# Fitting a helical minibinder to a bacterial GYD domain protein

The starting design was a 63-residue minibinder with three helices, and its target was a bacterial GYD domain-containing protein. As modelled, it had no settled position on the target, so its contacts could not be assigned. All structures and effects on binding described here were computed, not measured, and reflect how a structure prediction model judged the interface.

Target sequence: MVTYVGLMSFTDKGLQSVKDTTKRAAAAKEAAKKSGVNLRELVWTLGEYDLVSIIEADDEQALAAFSLATAMQGNVRFQTLRAFTASEMDAILAKLP

Starting binder: RMNSMMMLELSVFKYRESALAGDDEGKRRAEEAIRYILKNLMGFTDAQADAFFREAERALRAQ

This is the structural model for those sequences.
Amino acid sequence: MVTYVGLMSFTDKGLQSVKDTTKRAAAAKEAAKKSGVNLRELVWTLGEYDLVSIIEADDEQALAAFSLATAMQGNVRFQTLRAFTASEMDAILAKLP
Amino acid sequence: RMNSMMMLELSVFKYRESALAGDDEGKRRAEEAIRYILKNLMGFTDAQADAFFREAERALRAQ
Repeated sequence: MVTYVGLMSFTDKGLQSVKDTTKRAAAAKEAAKKSGVNLRELVWTLGEYDLVSIIEADDEQALAAFSLATAMQGNVRFQTLRAFTASEMDAILAKLP
Repeated sequence: RMNSMMMLELSVFKYRESALAGDDEGKRRAEEAIRYILKNLMGFTDAQADAFFREAERALRAQ
């Protein structure tokens, strides 16, 4: 299980049909589960990005497949950050000399 | 700094936009970039990359 942060911006298409955004997000959460991806948190934000998610994926390939399928629907652009939980970060820190 | 996922996501966005605009050269260049990223930066096999493009083409036809 690998953690990511998803930073999303509406495309012109996604904004034109923004009234559907919560229904699209619910459908995306269900589709993600089938691909080994859990959208654990998903919120709509004001500022540089329109949505932010905490994402758990089986591996980077599972996330890539989900992200590509989402991009092909054309409603959001994704930027994905590899993230570490506190316990993962502790494991990294334990490797410091 | 842009990681492999960010490069992939940008390239897929360009692939879709080029395909919908009828920009065959832009689509081809984006396809080449996506394939390079999947195989050389993310460890996908040829079969996995081919499967991605089969699904992408199916999605485009459904537009």

Each step made one or more replacements in the parent sequence, meaning the best binder up to that point.

## The binder's helices and the loop at position 44

The first step was A56L, which enlarged a small side chain in helix 3 whose partners, if any, were unknown. The variant underperformed in silico. It had no reliable placement either, so contacts could not explain the loss, and Ala56 stayed.

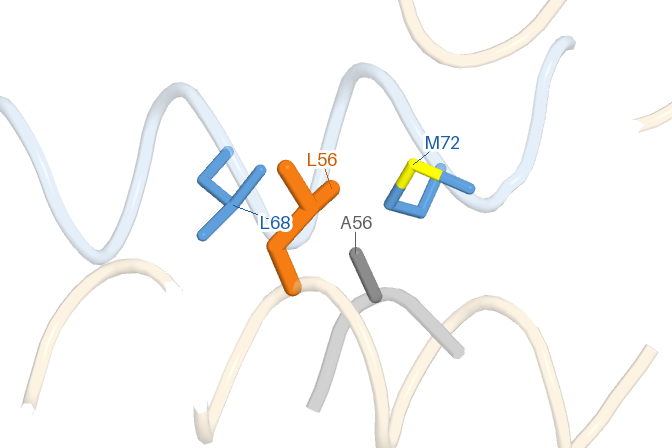
A56L beside target Leu68 and Met72, with the old side chain in gray, the new one in orange and target residues in blue. In every panel, a dashed line is a polar contact in that particular model; a bond that most other predictions lack is treated as absent in the text.

F44E put a negative charge in place of the aromatic Phe44, in the loop between binder helices 2 and 3. This was predicted to diminish binding. The pose remained uncertain, but a carboxylate is costly to take out of water and may have been a poor match for the nearby surface.

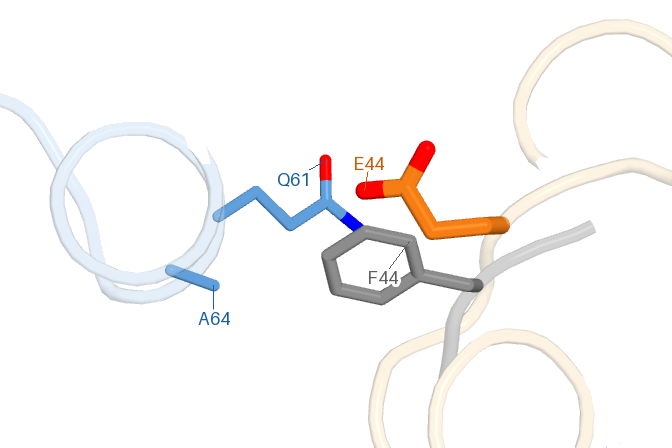
F44E with target Gln61 and Ala64.

E9H/V12Y/F44I placed two rings on helix 1 and a branched aliphatic side chain in the loop. The combination was predicted to destabilize the complex. With three replacements and no dependable geometry, the cause could not be traced.

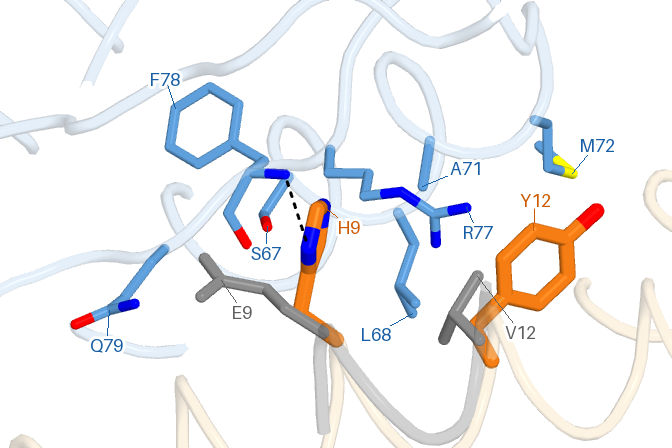
E9H and V12Y near target Ser67, Leu68, Met72 and Phe78.

E9T changed binder Glu9 alone, trading a long acidic side chain for a short, neutral one. It underperformed the parent sequence in silico. Lost reach, lost charge or threonine's weaker preference for helices could each have contributed, though there was still no firm pose to consult.

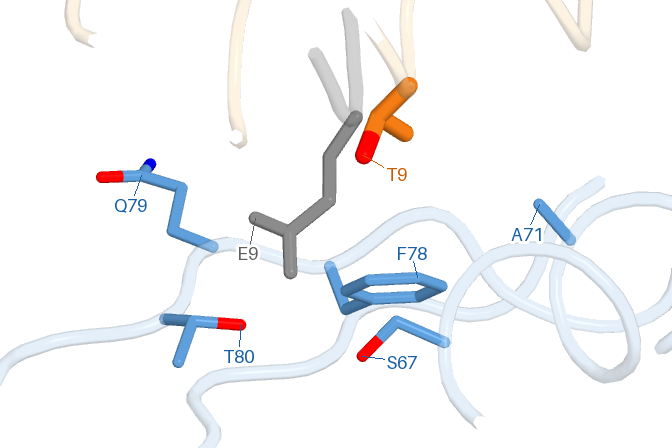
E9T with target Ser67, Phe78 and Thr80.

Next came M5L/L8I/Y15M, which reshaped three side chains on helix 1 while keeping them hydrophobic. These replacements were predicted to diminish binding. The binder again lacked a clear placement, leaving the reason open.

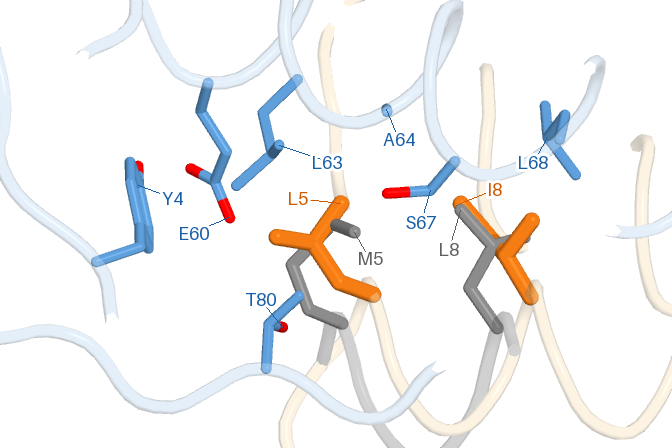
M5L and L8I near target Glu60, Leu63, Ala64 and Leu68.

L8A/E9L/F44V shrank binder Leu8 and Phe44 and made position 9 nonpolar. The predicted effect was to destabilize the complex, and no trustworthy contacts emerged to show why.

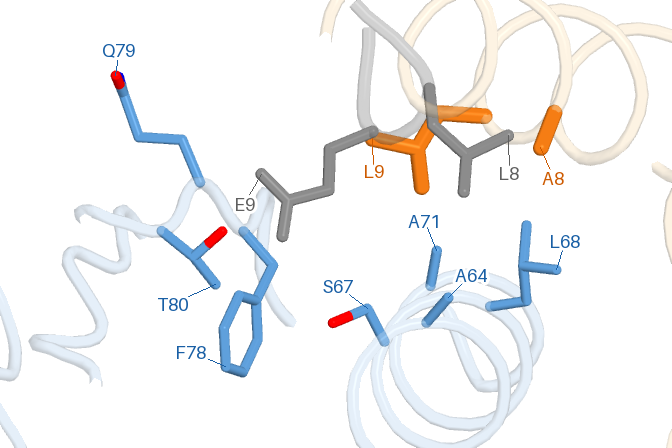
E9L and L8A with target Ala64, Ser67, Leu68 and Phe78.

N3G/F13Y/F52Y removed a side chain near the binder's N terminus and added hydroxyls to rings in helices 1 and 3. In silico, it underperformed. Extra flexibility or the cost of burying a hydroxyl may have mattered, but the pose was unresolved. The starting design remained the parent sequence.

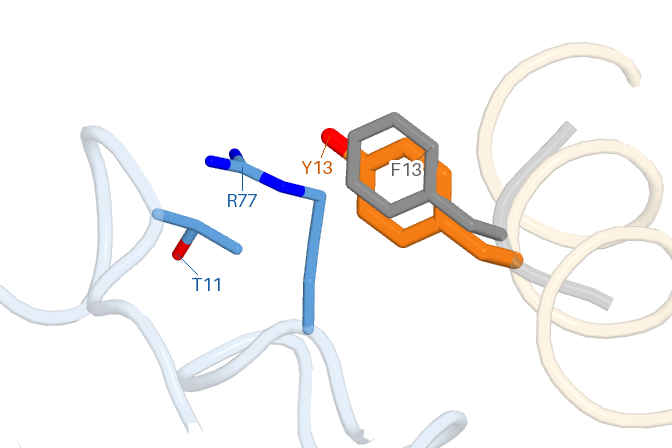
F13Y beside target Thr11 and Arg77.

F44L exchanged the loop's aromatic ring, which had no assignable contacts, for a smaller aliphatic side chain. It outperformed the starting design in silico by a wide margin and became the parent sequence. The binder now took a defined position, with Leu44 resting against Glu60 and Gln61 on a target helix. Leucine probably suited the nonpolar stems of those side chains better than phenylalanine had. Isoleucine and valine had appeared only alongside replacements of Glu9, so their own merits remained unknown.

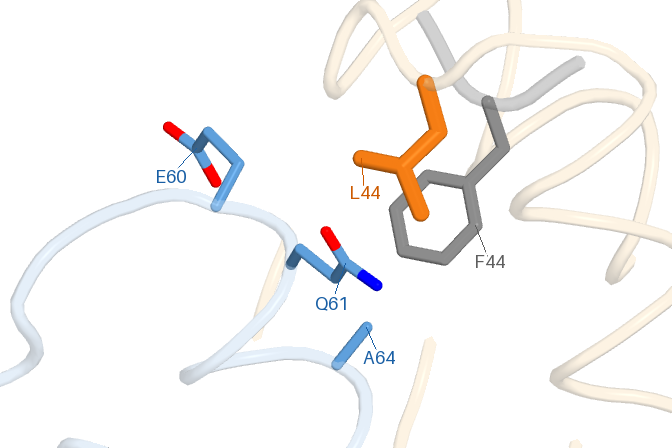
F44L with target Glu60, Gln61 and Ala64.

## Along the target's strand and neighbouring helix

E9D shortened binder Glu9, which lay against target Phe78, by one carbon while preserving its charge. The replacement was predicted to diminish binding. Asp9 kept that contact and formed hydrogen bonds to target Ser67 and Thr80, including the Thr80 backbone. However, binder Met6 lost touch with target Gln79, and binder Val12 with target Met72. The shorter side chain may have reached its partners only by shifting helix 1, at the expense of packing elsewhere.

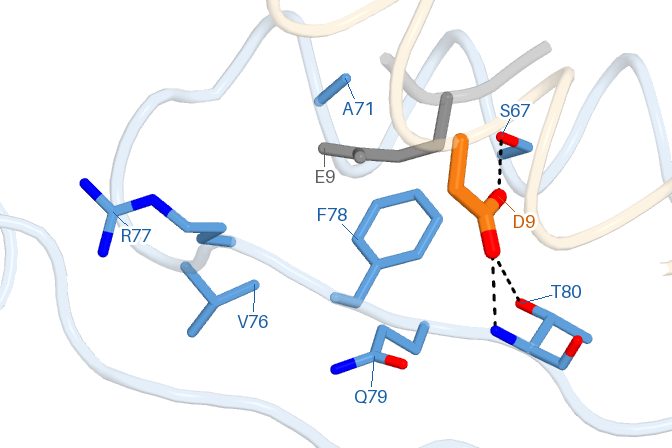
E9D among target Ser67, Phe78, Gln79 and Thr80.

M6S/L10D/L44W altered three hydrophobic residues: Met6 had leaned on target Gln79 and Thr80, Leu10 had no consistent partner, and Leu44 had met target Glu60 and Gln61. The variant underperformed in silico. Ser6 hydrogen-bonded to the target's Thr80 backbone, Asp10 formed a salt bridge with target Arg77, and Trp44 lay across target Gln61, Ala65 and Leu68. Other contacts appeared too, but binder Asn3 and Met5 left target Tyr4, and Asn3 lost a hydrogen bond to target Thr80. The bulky indole may have shifted the binder in this setting.

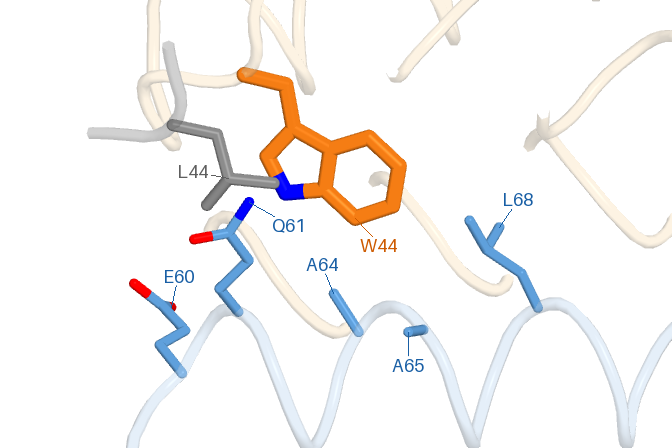
L44W with target Glu60, Gln61, Ala64, Ala65 and Leu68.

M6S/E17D/L44W made the same changes to Met6 and Leu44 and shortened Glu17, a helix 1 residue without a regular target contact. It was predicted to destabilize the complex. Ser6 again bonded to the target's Thr80 backbone, while Trp44 covered target Gln61, Ala64, Ala65 and Leu68. The same N-terminal contacts disappeared despite added packing from helix 1, suggesting a similar shift.

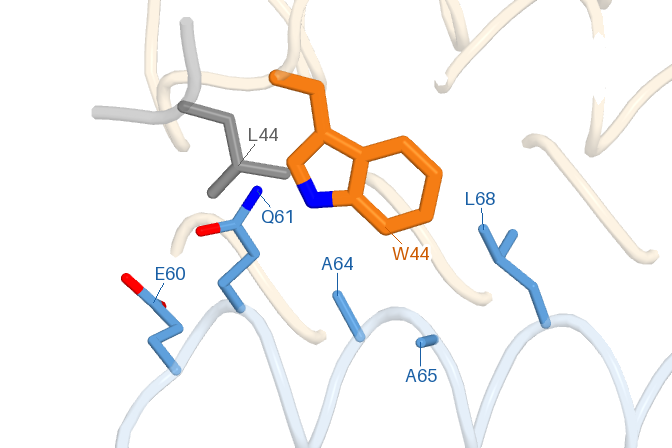
L44W near target Gln61, Ala64, Ala65 and Leu68.

E9F/F13M/M42Q involved both the strand and the helix of the target. Binder Glu9 and Phe13 had touched target Phe78 and Arg77, respectively, while Met42 in helix 2 had nestled against target Glu60, Leu63 and Ala64. The set was predicted to diminish binding sharply, and the binder no longer had a defined position. Disturbing three contacting residues at once probably removed too much support, though none could be blamed individually.

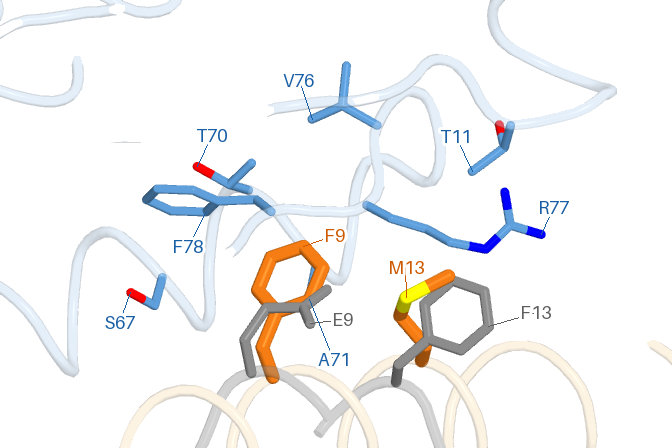
E9F and F13M with target Ser67, Ala71, Arg77 and Phe78.

M6S/L10D/E17D stayed within helix 1, replacing Met6, which touched target Gln79 and Thr80, and two residues without steady partners. It outperformed the parent sequence in silico, and all three replacements were carried forward. Ser6 hydrogen-bonded to both the backbone and side chain of target Thr80, Asp10 paired with target Arg77, and binder Phe13 gained contact with target Val76. Asp17 remained unengaged.

A small hydroxyl and a complementary charge plausibly suited this polar stretch of strand. Both had also appeared in the unsuccessful M6S/L10D/L44W, which suggests that Trp44 was a burden in that background, although no step tested it alone.

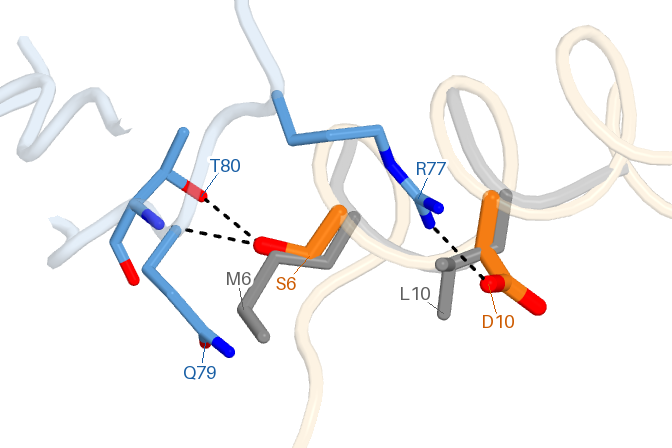
M6S and L10D beside target Arg77, Gln79 and Thr80.

## In and around the contact face

F53M put a flexible side chain in place of Phe53, a helix 3 residue with no persistent target contact. It was predicted to stabilize the complex and was kept. Met53 did not engage the target either, yet binder Met5 moved from target Tyr4 to Glu60 and Ala64, and binder Glu9 gained a hydrogen bond to the target's Thr80 backbone. The benefit was probably indirect, perhaps through repacking of the binder's helices. Binder Asn3 also gave up its contact with target Tyr4 and its bond to the Thr80 side chain, so those losses alone were unlikely to explain the earlier tryptophan results.

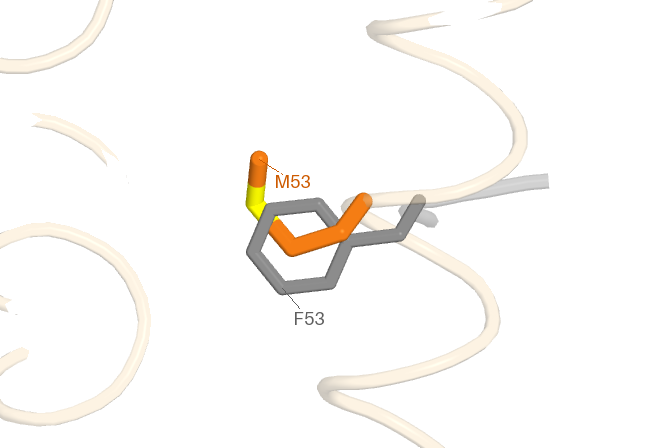
F53M, with no target residue close enough to be drawn.

S4H/L44W replaced Ser4, which only grazed target Glu60 from the start of helix 1, and Leu44, which by then rested on target Gln61. The pair was predicted to boost binding and entered the parent sequence. His4 made no lasting contact, while Trp44 settled against target Gln61 and Ala64. Binder Leu8 and Ala56 lost their respective contacts with target Ala64 and Leu68.

Unlike in the earlier variants, the indole did not extend to target Ala65 and Leu68, so it may have fitted differently in a binder carrying Met53. His4 could also have contributed indirectly, and the two effects could not be separated.

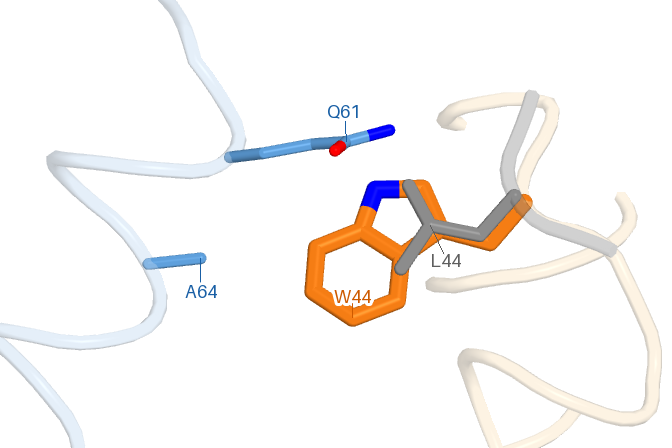
L44W beside target Gln61 and Ala64.

N3G/E9W replaced two binder residues that hydrogen-bonded to the target's Thr80 backbone. Glu9 also bonded to the side chains of target Ser67 and Thr80 and lay against Phe78. The variant underperformed heavily in silico. Gly3 had no stable contact, and Trp9 pressed against target Ser67, Thr70, Ala71 and Phe78 without those hydrogen bonds. Binder Met5 lost target Glu60 and Thr80, and binder Phe13 lost target Phe78. A large ring probably disrupted this polar site, though the glycine may have shared the responsibility.

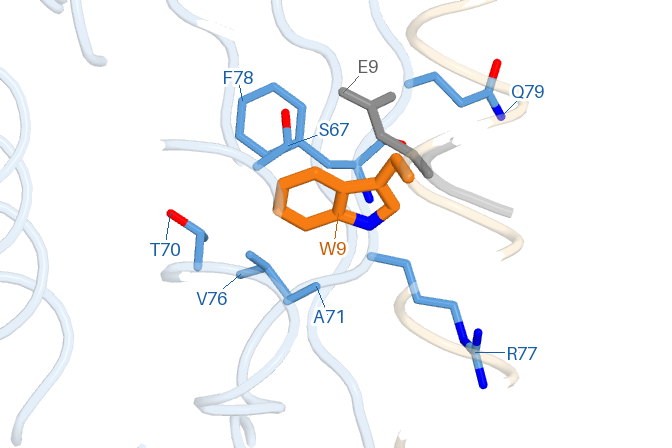
E9W among target Ser67, Thr70, Ala71 and Phe78.

## The interface as a whole

The best design carried S4H/M6S/L10D/E17D/F44W/F53M. It far outperformed the starting design in silico and had a confidently predicted interface.

Final binder: RMNHMSMLEDSVFKYRDSALAGDDEGKRRAEEAIRYILKNLMGWTDAQADAFMREAERALRAQ

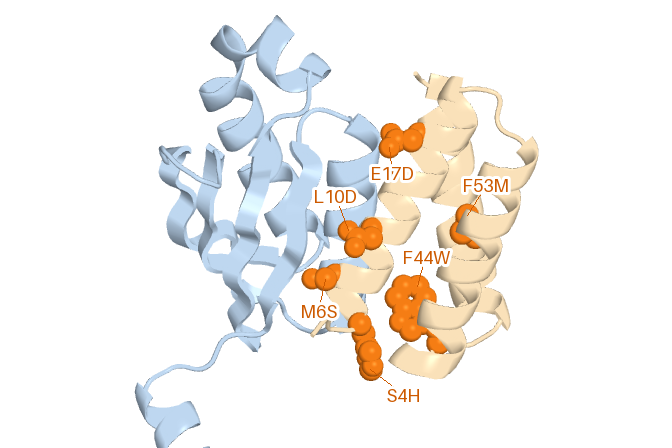
The final complex, with the target in pale blue, the binder in pale orange and side chains that differ from the start as orange spheres.

Along the target's strand, the predictions favored polar partners for Thr80: binder Asn3, Ser6 and especially Glu9, which also reached target Ser67. Binder Phe13 supplied aromatic packing against target Ala71, Arg77 and Phe78. Asp10 was retained, although its salt bridge was not among the final contacts.

Along the target's helix, they favored mostly hydrophobic side chains. Binder Met5 and Met42 met target Glu60, Val12 and Phe52 covered target Leu68, and Ala59 and Leu60 touched target Met72, whose backbone hydrogen-bonded to binder Arg16 and Gln63. At binder position 44, leucine gave the clearest predicted gain, while tryptophan succeeded only in a later background alongside His4. Away from the contact face, methionine was preferred to phenylalanine at position 53.

The predictions argued against glutamate at binder position 44 and leucine at 56, at least in the starting design. Most consistently, they argued against replacing Glu9: every variant that did so underperformed, even the one that kept its charge.